# Fitting a nanobody to a putative redox protein

A site where a helix lies beside a strand poses a mixed chemical problem. Its hydrophobic groups favor burial, while its charged and polar groups give up water at a cost unless they find new partners. The target here, a putative redox protein from the Bacteroidota/Chlorobiota group, presented such a surface.

Target sequence: MKHVVDMAWTDKLAFEADMDGHKVVIDASEEVGGSDLGPRPKKLMLTALAGCTGIDVVMILKKMKVELEAFNVIVEGELTEEHPKYYNKMTIVYQFKGKNLPMDKLEKAVKLSEEKYCGVSAVYRQAMEMKTEIRIVE

Starting nanobody: QLQLVESGGGLVQAGGSLRLSCTASGSTYRIGWFRQGPGKEREFVAVINVESGILYYVDSVKGRFTISRDNAKNTLYLQMNSLKSEDTAVYYCAALRGPGPEFAYWGKGTRVTVSS

A model of the two together, with the target as the first chain:
């Protein structure tokens, strides 16, 4: 199965793609000649990881009958100091809000995503140091 | 029979730091810290899964406390920075030796008092 993204140049430094009926715009900052019409492309690597593993975790916890009041996936990427500047370490923080949340089920859902289901994590683990944190909010 | 021995508690001024230690007599699956403040129920603070390296924190200690482990010494640490009066509690080391929902082994606790 092959996925294709056709990213079309529009104006100055802006690019646009139709991704399954959803428009995605990327751009550069005005400081470097862009129009700031969308996010910087490199940071979307963090978004892809957060979204991919976040969907897995929500689906798995629903099947395990774990109810959440709120849930955030925060991805922190560390850049190299030298060019090309790339992420050489990422930390995924799974932030769960709820009362009496079962740590064993939370951990199982996270481990299943990271080890079995999340393709973005699978690729990133080959390229960089990956760390995982679970944060519990009252 | 797993035994857990805490140390490092004491009296400290608000804004100060302490480091707690917990030495385990055997292998652990999850190990971490709970605390019980005056008139309060025991609450989760921070835990590490020894096999996966996954760290757990209660939100109230975010950015102030750091859990870490020295595998060679089978010793768990809790670095507590920017201490507040609300952090005053008896801190307990707790552990599981295998997968399961509840911590089965508990230390005797070490008292931390944060003065204003």
């Amino acid at each position: 199965m092959k996925h294709v993204v056709d990213m079309a140049w529009t104006d100055k430094l802006a690019f646009e793609a139709d991704m399954d009926g959803h428009k995605v715009v990327i751009d550069a900052s005005e400081e470097v000649g862009g129009s700031d019409l969308g996010p910087r492309p490199k940071k979307l690597m963090l978004t892809a990881l957060a979204g991919c593993t976040g969907i897995d975790v929500v689906m798995i916890l629903k099947k395990m009958k774990v109810e959440l009041e709120a849930f955030n996936v925060i991805v922190e990427g560390e850049l190299t100091e030298e060019h090309p500047k790339y992420y050489n370490k990422m930390t995924i923080v799974y932030q769960f809000k709820g009362k009496n949340l079962p740590m064993d089920k939370l951990e199982k859902a996270v481990k299943l995503s990271e080890e079995k289901y999340c393709g973005v994590s699978a690729v990133y683990r080959q390229a960089m140091e990956m760390k995982t944190e679970i944060r519990i909010v009252e | 029979q797993l035994q857990l021995v805490e140390s490092g508690g004491g009296l400290v001024q608000a804004g100060g730091s302490l480091r707690l230690s917990c030495t385990a007599s055997g292998s652990t699956y999850r190990i971490g810290w709970f605390r019980q403040g005056p008139g309060k129920e025991r609450e989760f603070v921070a835990v590490i899964n020894v096999e996966s390296g996954i760290l757990y924190y209660v939100d109230s200690v975010k950015g102030r406390f750091t859990i870490s482990r020295d595998n060679a010494k089978n010793t768990l640490y809790l670095q507590m920075n920017s201490l507040k009066s609300e952090d005053t509690a008896v801190y307990y080391c707790a552990a599981l030796r295998g997968p399961g929902p509840e911590f089965a082994y508990w230390g005797k606790g070490t008292r931390v008092t944060v003065s204003s």

All structures and binding effects described here were computed, and none was measured. Residues are numbered sequentially along each chain, without an antibody numbering scheme. Each variant was compared with the current lead, the best design up to that point.

## 1. S to T at position 52

Binder S52, in the second antigen-binding loop (CDR2), had no assignable contacts because the starting design could not be placed reliably on the target. Predicted affinity went down with threonine. The variant's placement was also uncertain, so the cost of the added methyl group went unexplained.

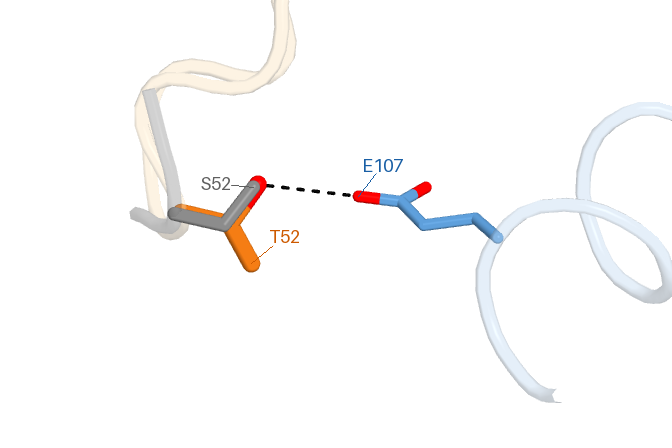
S to T at binder position 52 near target E107, with the old side chain gray, the new one orange and the target residue blue. In every panel, a dashed line is a polar contact in that particular model; the text goes by what most predictions agree on, which may be fewer bonds.

## 2. I to L at position 54, P to R at position 101, F to V at position 103

Binder I54 lay in CDR2, and P101 and F103 in CDR3, all without known partners. Modelled binding deteriorated against the current lead. No dependable complex emerged, and the effects of reshaping a side chain, trading proline for a charge and removing an aromatic ring could not be separated.

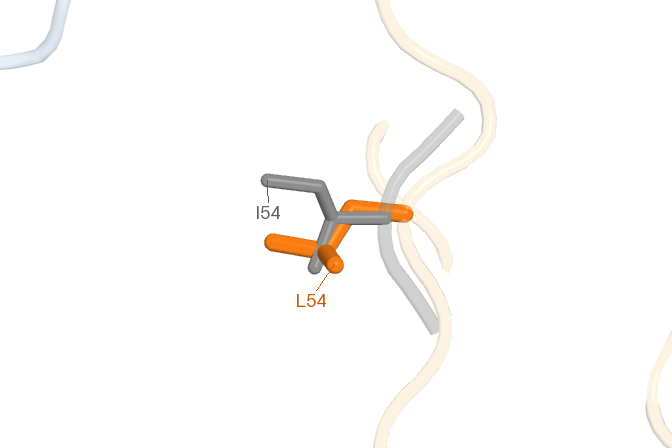
I to L at position 54, with the old binder laid onto the new pose.

## 3. Y to R at position 29

What binder Y29 touched from its place in CDR1 was unknown. The prediction classed this replacement as affinity-reducing. Exchanging an aromatic ring for a positive charge left the docking unresolved and offered no structural reason.

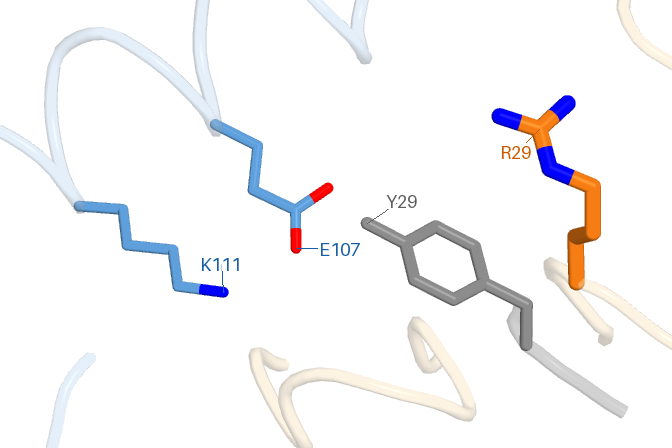
Y to R at binder position 29, with target E107 and K111.

## 4. G to Y at position 98

Binder G98, in CDR3, had no established partner. Once tyrosine was introduced, binding was expected to decrease relative to the current lead. The loop may have needed glycine's flexibility, but there was no trustworthy complex against which to check that idea.

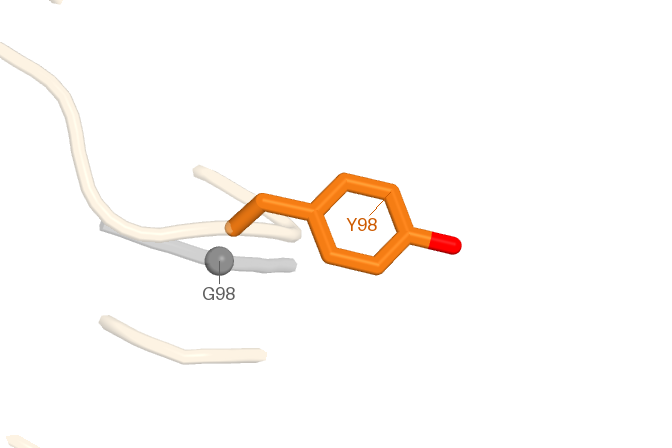
G to Y at binder position 98.

## 5. I to L at position 54

This variant isolated the replacement of binder I54, whose contacts were still undefined. With leucine in place, predicted binding was weaker than for the current lead. Moving a side-chain branch was thus unfavorable by itself, though the uncertain placement concealed why.

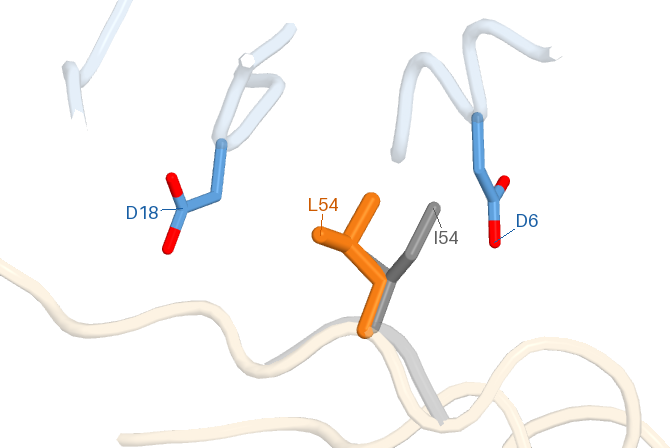
I to L at position 54, with target D6 and D18 and the old binder laid onto the new pose.

## 6. V to G at position 50, G to D at position 53, R to Q at position 97

Binder V50 and G53 sat in CDR2 and R97 in CDR3, none with reliable contacts. The combination was predicted to be a setback. It made the binder more negative and probably altered loop flexibility, but the docking stayed unsettled and no single replacement could be blamed.

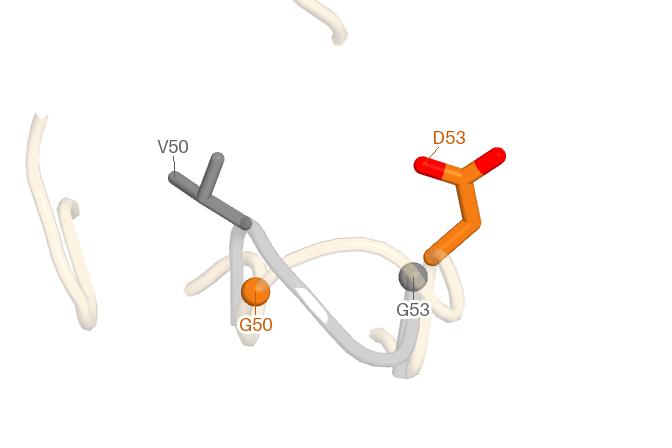
G to D at position 53 and V to G at position 50, with the old binder laid onto the new pose.

## 7. R to N at position 30

No partner could be assigned to binder R30 in CDR1. Computed affinity fell with asparagine. The new side chain was shorter and uncharged, but without a credible complex neither property could be tied to the result.

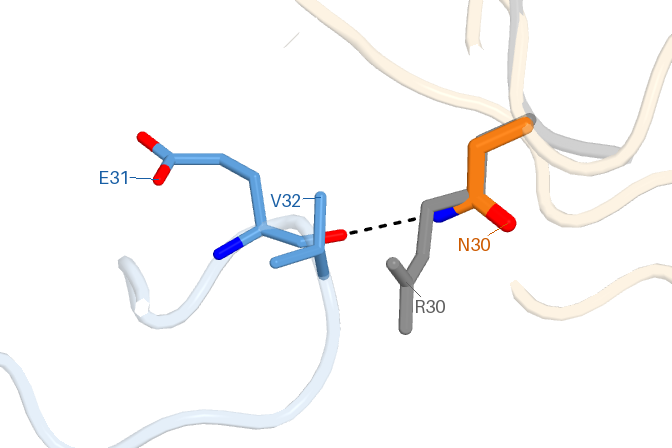
R to N at position 30, with target E31 and V32 and the old binder laid onto the new pose.

## 8. L to H at position 55

Binder L55, at the end of CDR2, likewise had no defined contacts. Predicted binding worsened with histidine. The more polar ring brought no clear placement or explanation, and the starting design remained the current lead.

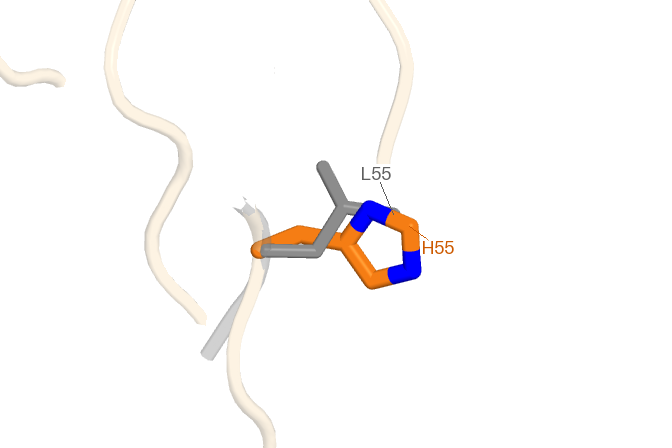
L to H at position 55, with the old binder laid onto the new pose.

## 9. L to Y at position 55, Y to W at position 56, A to P at position 104

Binder L55 and Y56 lay where CDR2 runs into a framework strand, and A104 lay in CDR3, all with unknown contacts. The prediction classed this variant as affinity-enhancing, and it became the current lead with all three replacements.

An interface could now be read. Binder Y55 formed backbone-to-backbone hydrogen bonds with target T132 and I134, as paired strands do, and rested against E133. Binder W56 nestled against target M103, L106, E107, I134 and I136 and hydrogen-bonded to E107. Tryptophan plausibly suited this junction of helix and strand because its broad ring can cover hydrophobic side chains while offering a hydrogen-bond donor. Binder P104 made no lasting contact but may have stiffened its loop. None of the three was tested alone, so the credit belonged to the set.

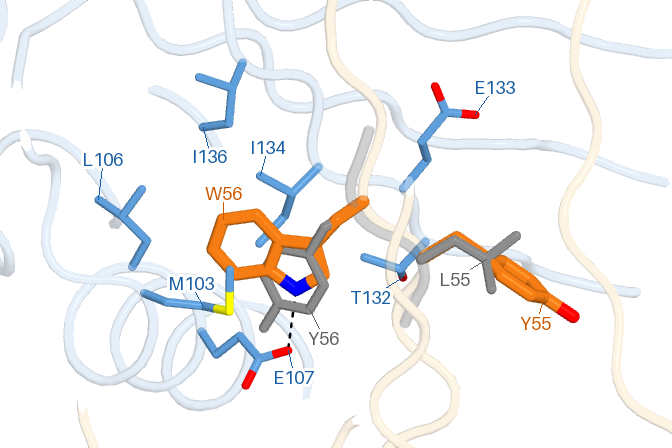
Y to W at binder position 56 and L to Y at position 55, with target M103, L106, E107, T132, E133, I134 and I136.

## 10. G to H at position 100

Binder G100, in CDR3, only grazed target D104. With the change to histidine, binding was expected to decrease relative to the current lead. The binder could no longer be placed reliably, suggesting that the loop needed glycine's small size or backbone freedom.

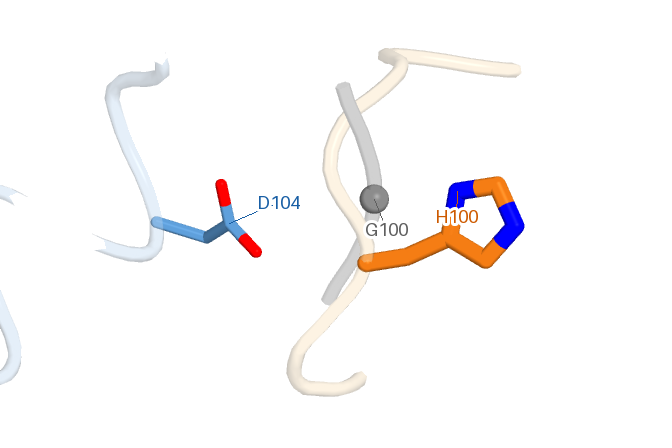
G to H at binder position 100, with target D104.

## 11. S to T at position 52

In the current lead, binder S52 lightly brushed target E107 and K111 on the helix. With threonine in place, modelled binding was stronger, and the replacement was carried forward.

Binder T52 lay against target K111 and made a backbone hydrogen bond to it. The extra methyl group may have met the lysine's hydrocarbon stem or steadied the loop. The same replacement had lost in variant 1, so its value apparently depended on the surrounding interface.

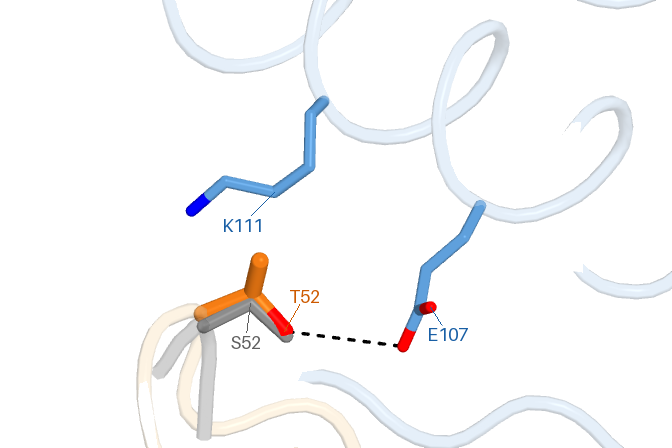
S to T at binder position 52, with target E107 and K111.

## 12. V to H at position 50

Binder V50, in CDR2, had no persistent contact with the target. Histidine was predicted to be a wash and was not kept. It found no steady partner either, which probably explained why such different side chains fared alike.

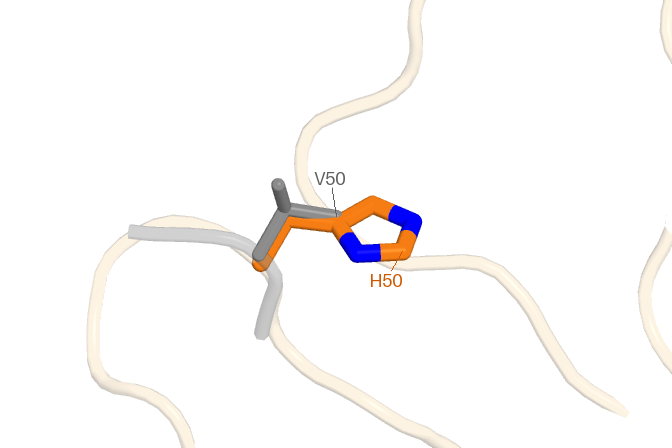
V to H at binder position 50.

## 13. Y to P at position 55

The backbone of binder Y55 was paired with those of target T132 and I134. Predicted affinity dropped sharply with proline, and the docking became uncertain. Proline lacks an amide hydrogen and fits poorly within a strand, so it probably broke the pairing.

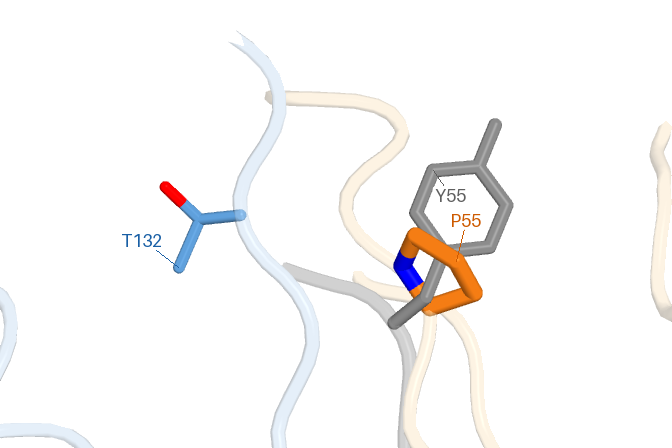
Y to P at binder position 55, with target T132 and the variant laid onto the earlier design's pose.

## 14. R to V at position 30

Binder R30 leaned on target M103 and formed salt bridges with D104 and E107. Modelled binding deteriorated severely against the current lead, and no reliable placement survived. Short, neutral valine could not form those bridges, a likely cause of the loss.

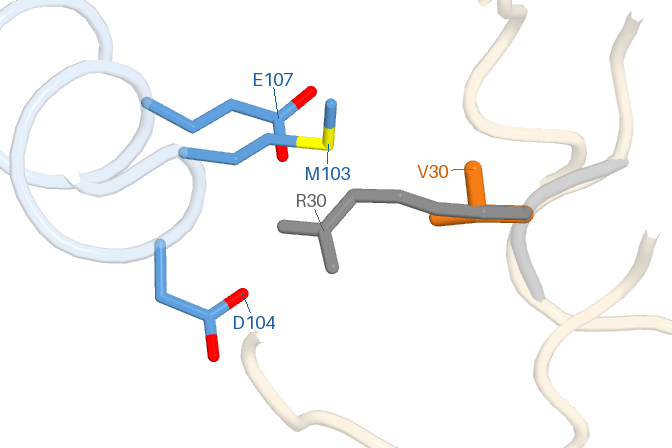
R to V at binder position 30, with target M103, D104 and E107 and the variant laid onto the earlier design's pose.

## 15. R to K at position 30

This replacement kept the positive charge with which binder R30 met target D104 and E107 beside M103. The prediction classed it as strongly affinity-reducing, and the complex again became ill-defined. Charge alone was apparently insufficient. Arginine's flat guanidinium group can spread hydrogen bonds between carboxylates in a way that lysine, valine and asparagine cannot match.

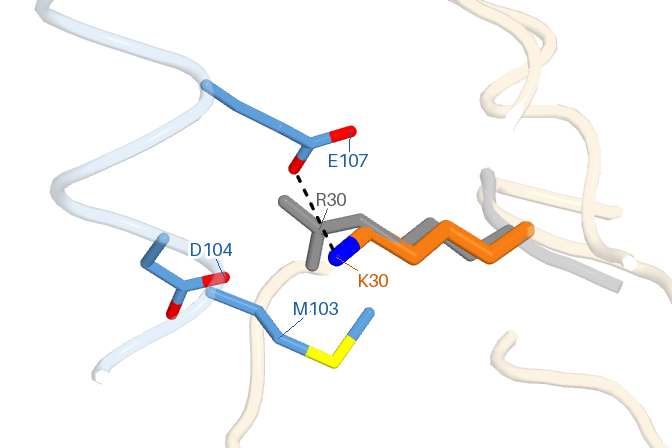
R to K at binder position 30, with target M103, D104 and E107.

## 16. G to Y at position 100

In the current lead, binder G100 made a backbone hydrogen bond to target D104. Once tyrosine took its place, binding was expected to decrease greatly. As with histidine, the binder lost its defined placement, perhaps because a bulky ring crowded or reshaped the loop where it approached the helix.

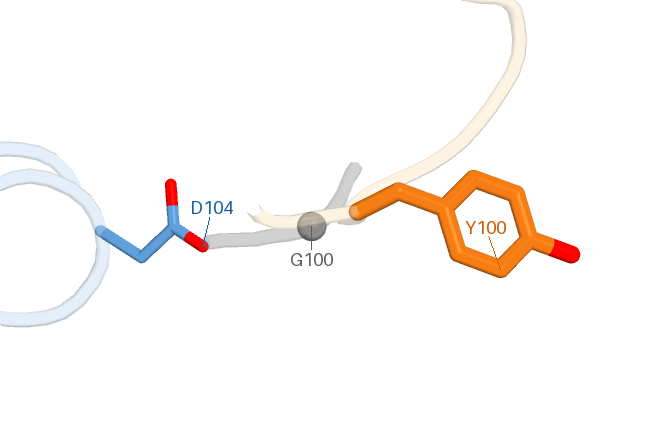
G to Y at binder position 100, with target D104.

## 17. L to Q at position 96

Binder L96, near the start of CDR3, made no consistent target contact. With glutamine in place, predicted binding was far stronger, and this variant became the current lead.

Binder Q96 had no steady partner on the target either, although binder Y55 regained its packing against target E133. That small change did not explain so large a gain. A polar residue may have favored a better loop conformation, but this remained conjecture.

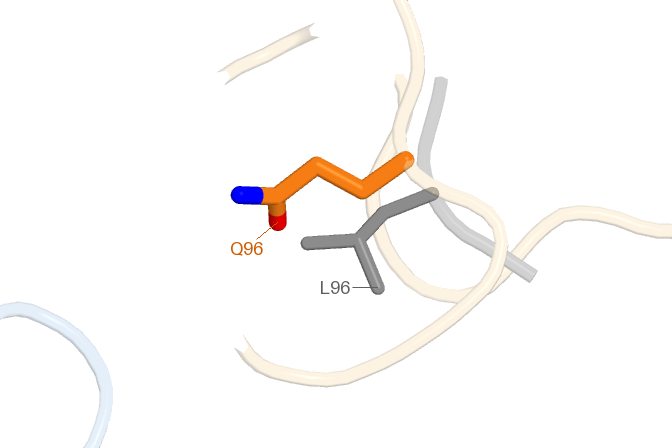
L to Q at binder position 96.

## The resulting design

Variant 17 was the best overall, with far better predicted binding than the start and an interface modelled with moderate confidence. It carried S to T at position 52, L to Y at position 55, Y to W at position 56, L to Q at position 96 and A to P at position 104.

Final sequence: QLQLVESGGGLVQAGGSLRLSCTASGSTYRIGWFRQGPGKEREFVAVINVETGIYWYVDSVKGRFTISRDNAKNTLYLQMNSLKSEDTAVYYCAAQRGPGPEFPYWGKGTRVTVSS

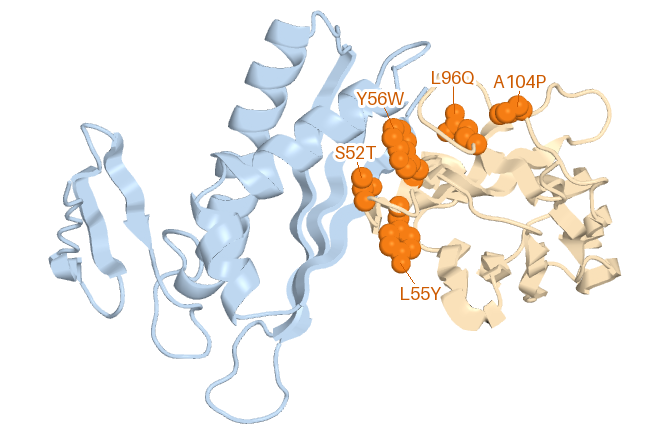
The final complex, with the target pale blue, the binder pale orange and side chains that differ from the start as orange spheres.

## What this target wants from a binder

Along the target strand, the predictions favored backbone pairing: binder Y55 with target T132 and I134, binder Y57 with target I134 and I136, and binder D59 with target I136. Between strand and helix they favored hydrophobic bulk, supplied by binder I54 and the large aromatic W56.

On the helix, they favored arginine at binder position 30 for target D104 and E107, glycine at 100 for a close approach to target D104, and, once the interface was established, threonine at 52 against target K111. Binder N49 hydrogen-bonded to target E107 and binder F103 covered target M103, though neither was tested alone. Outside the contacts, glutamine was preferred to leucine at binder position 96.

The predictions weighed most heavily against proline at binder position 55, a bulky ring at 100 and the loss of arginine at 30, even to lysine.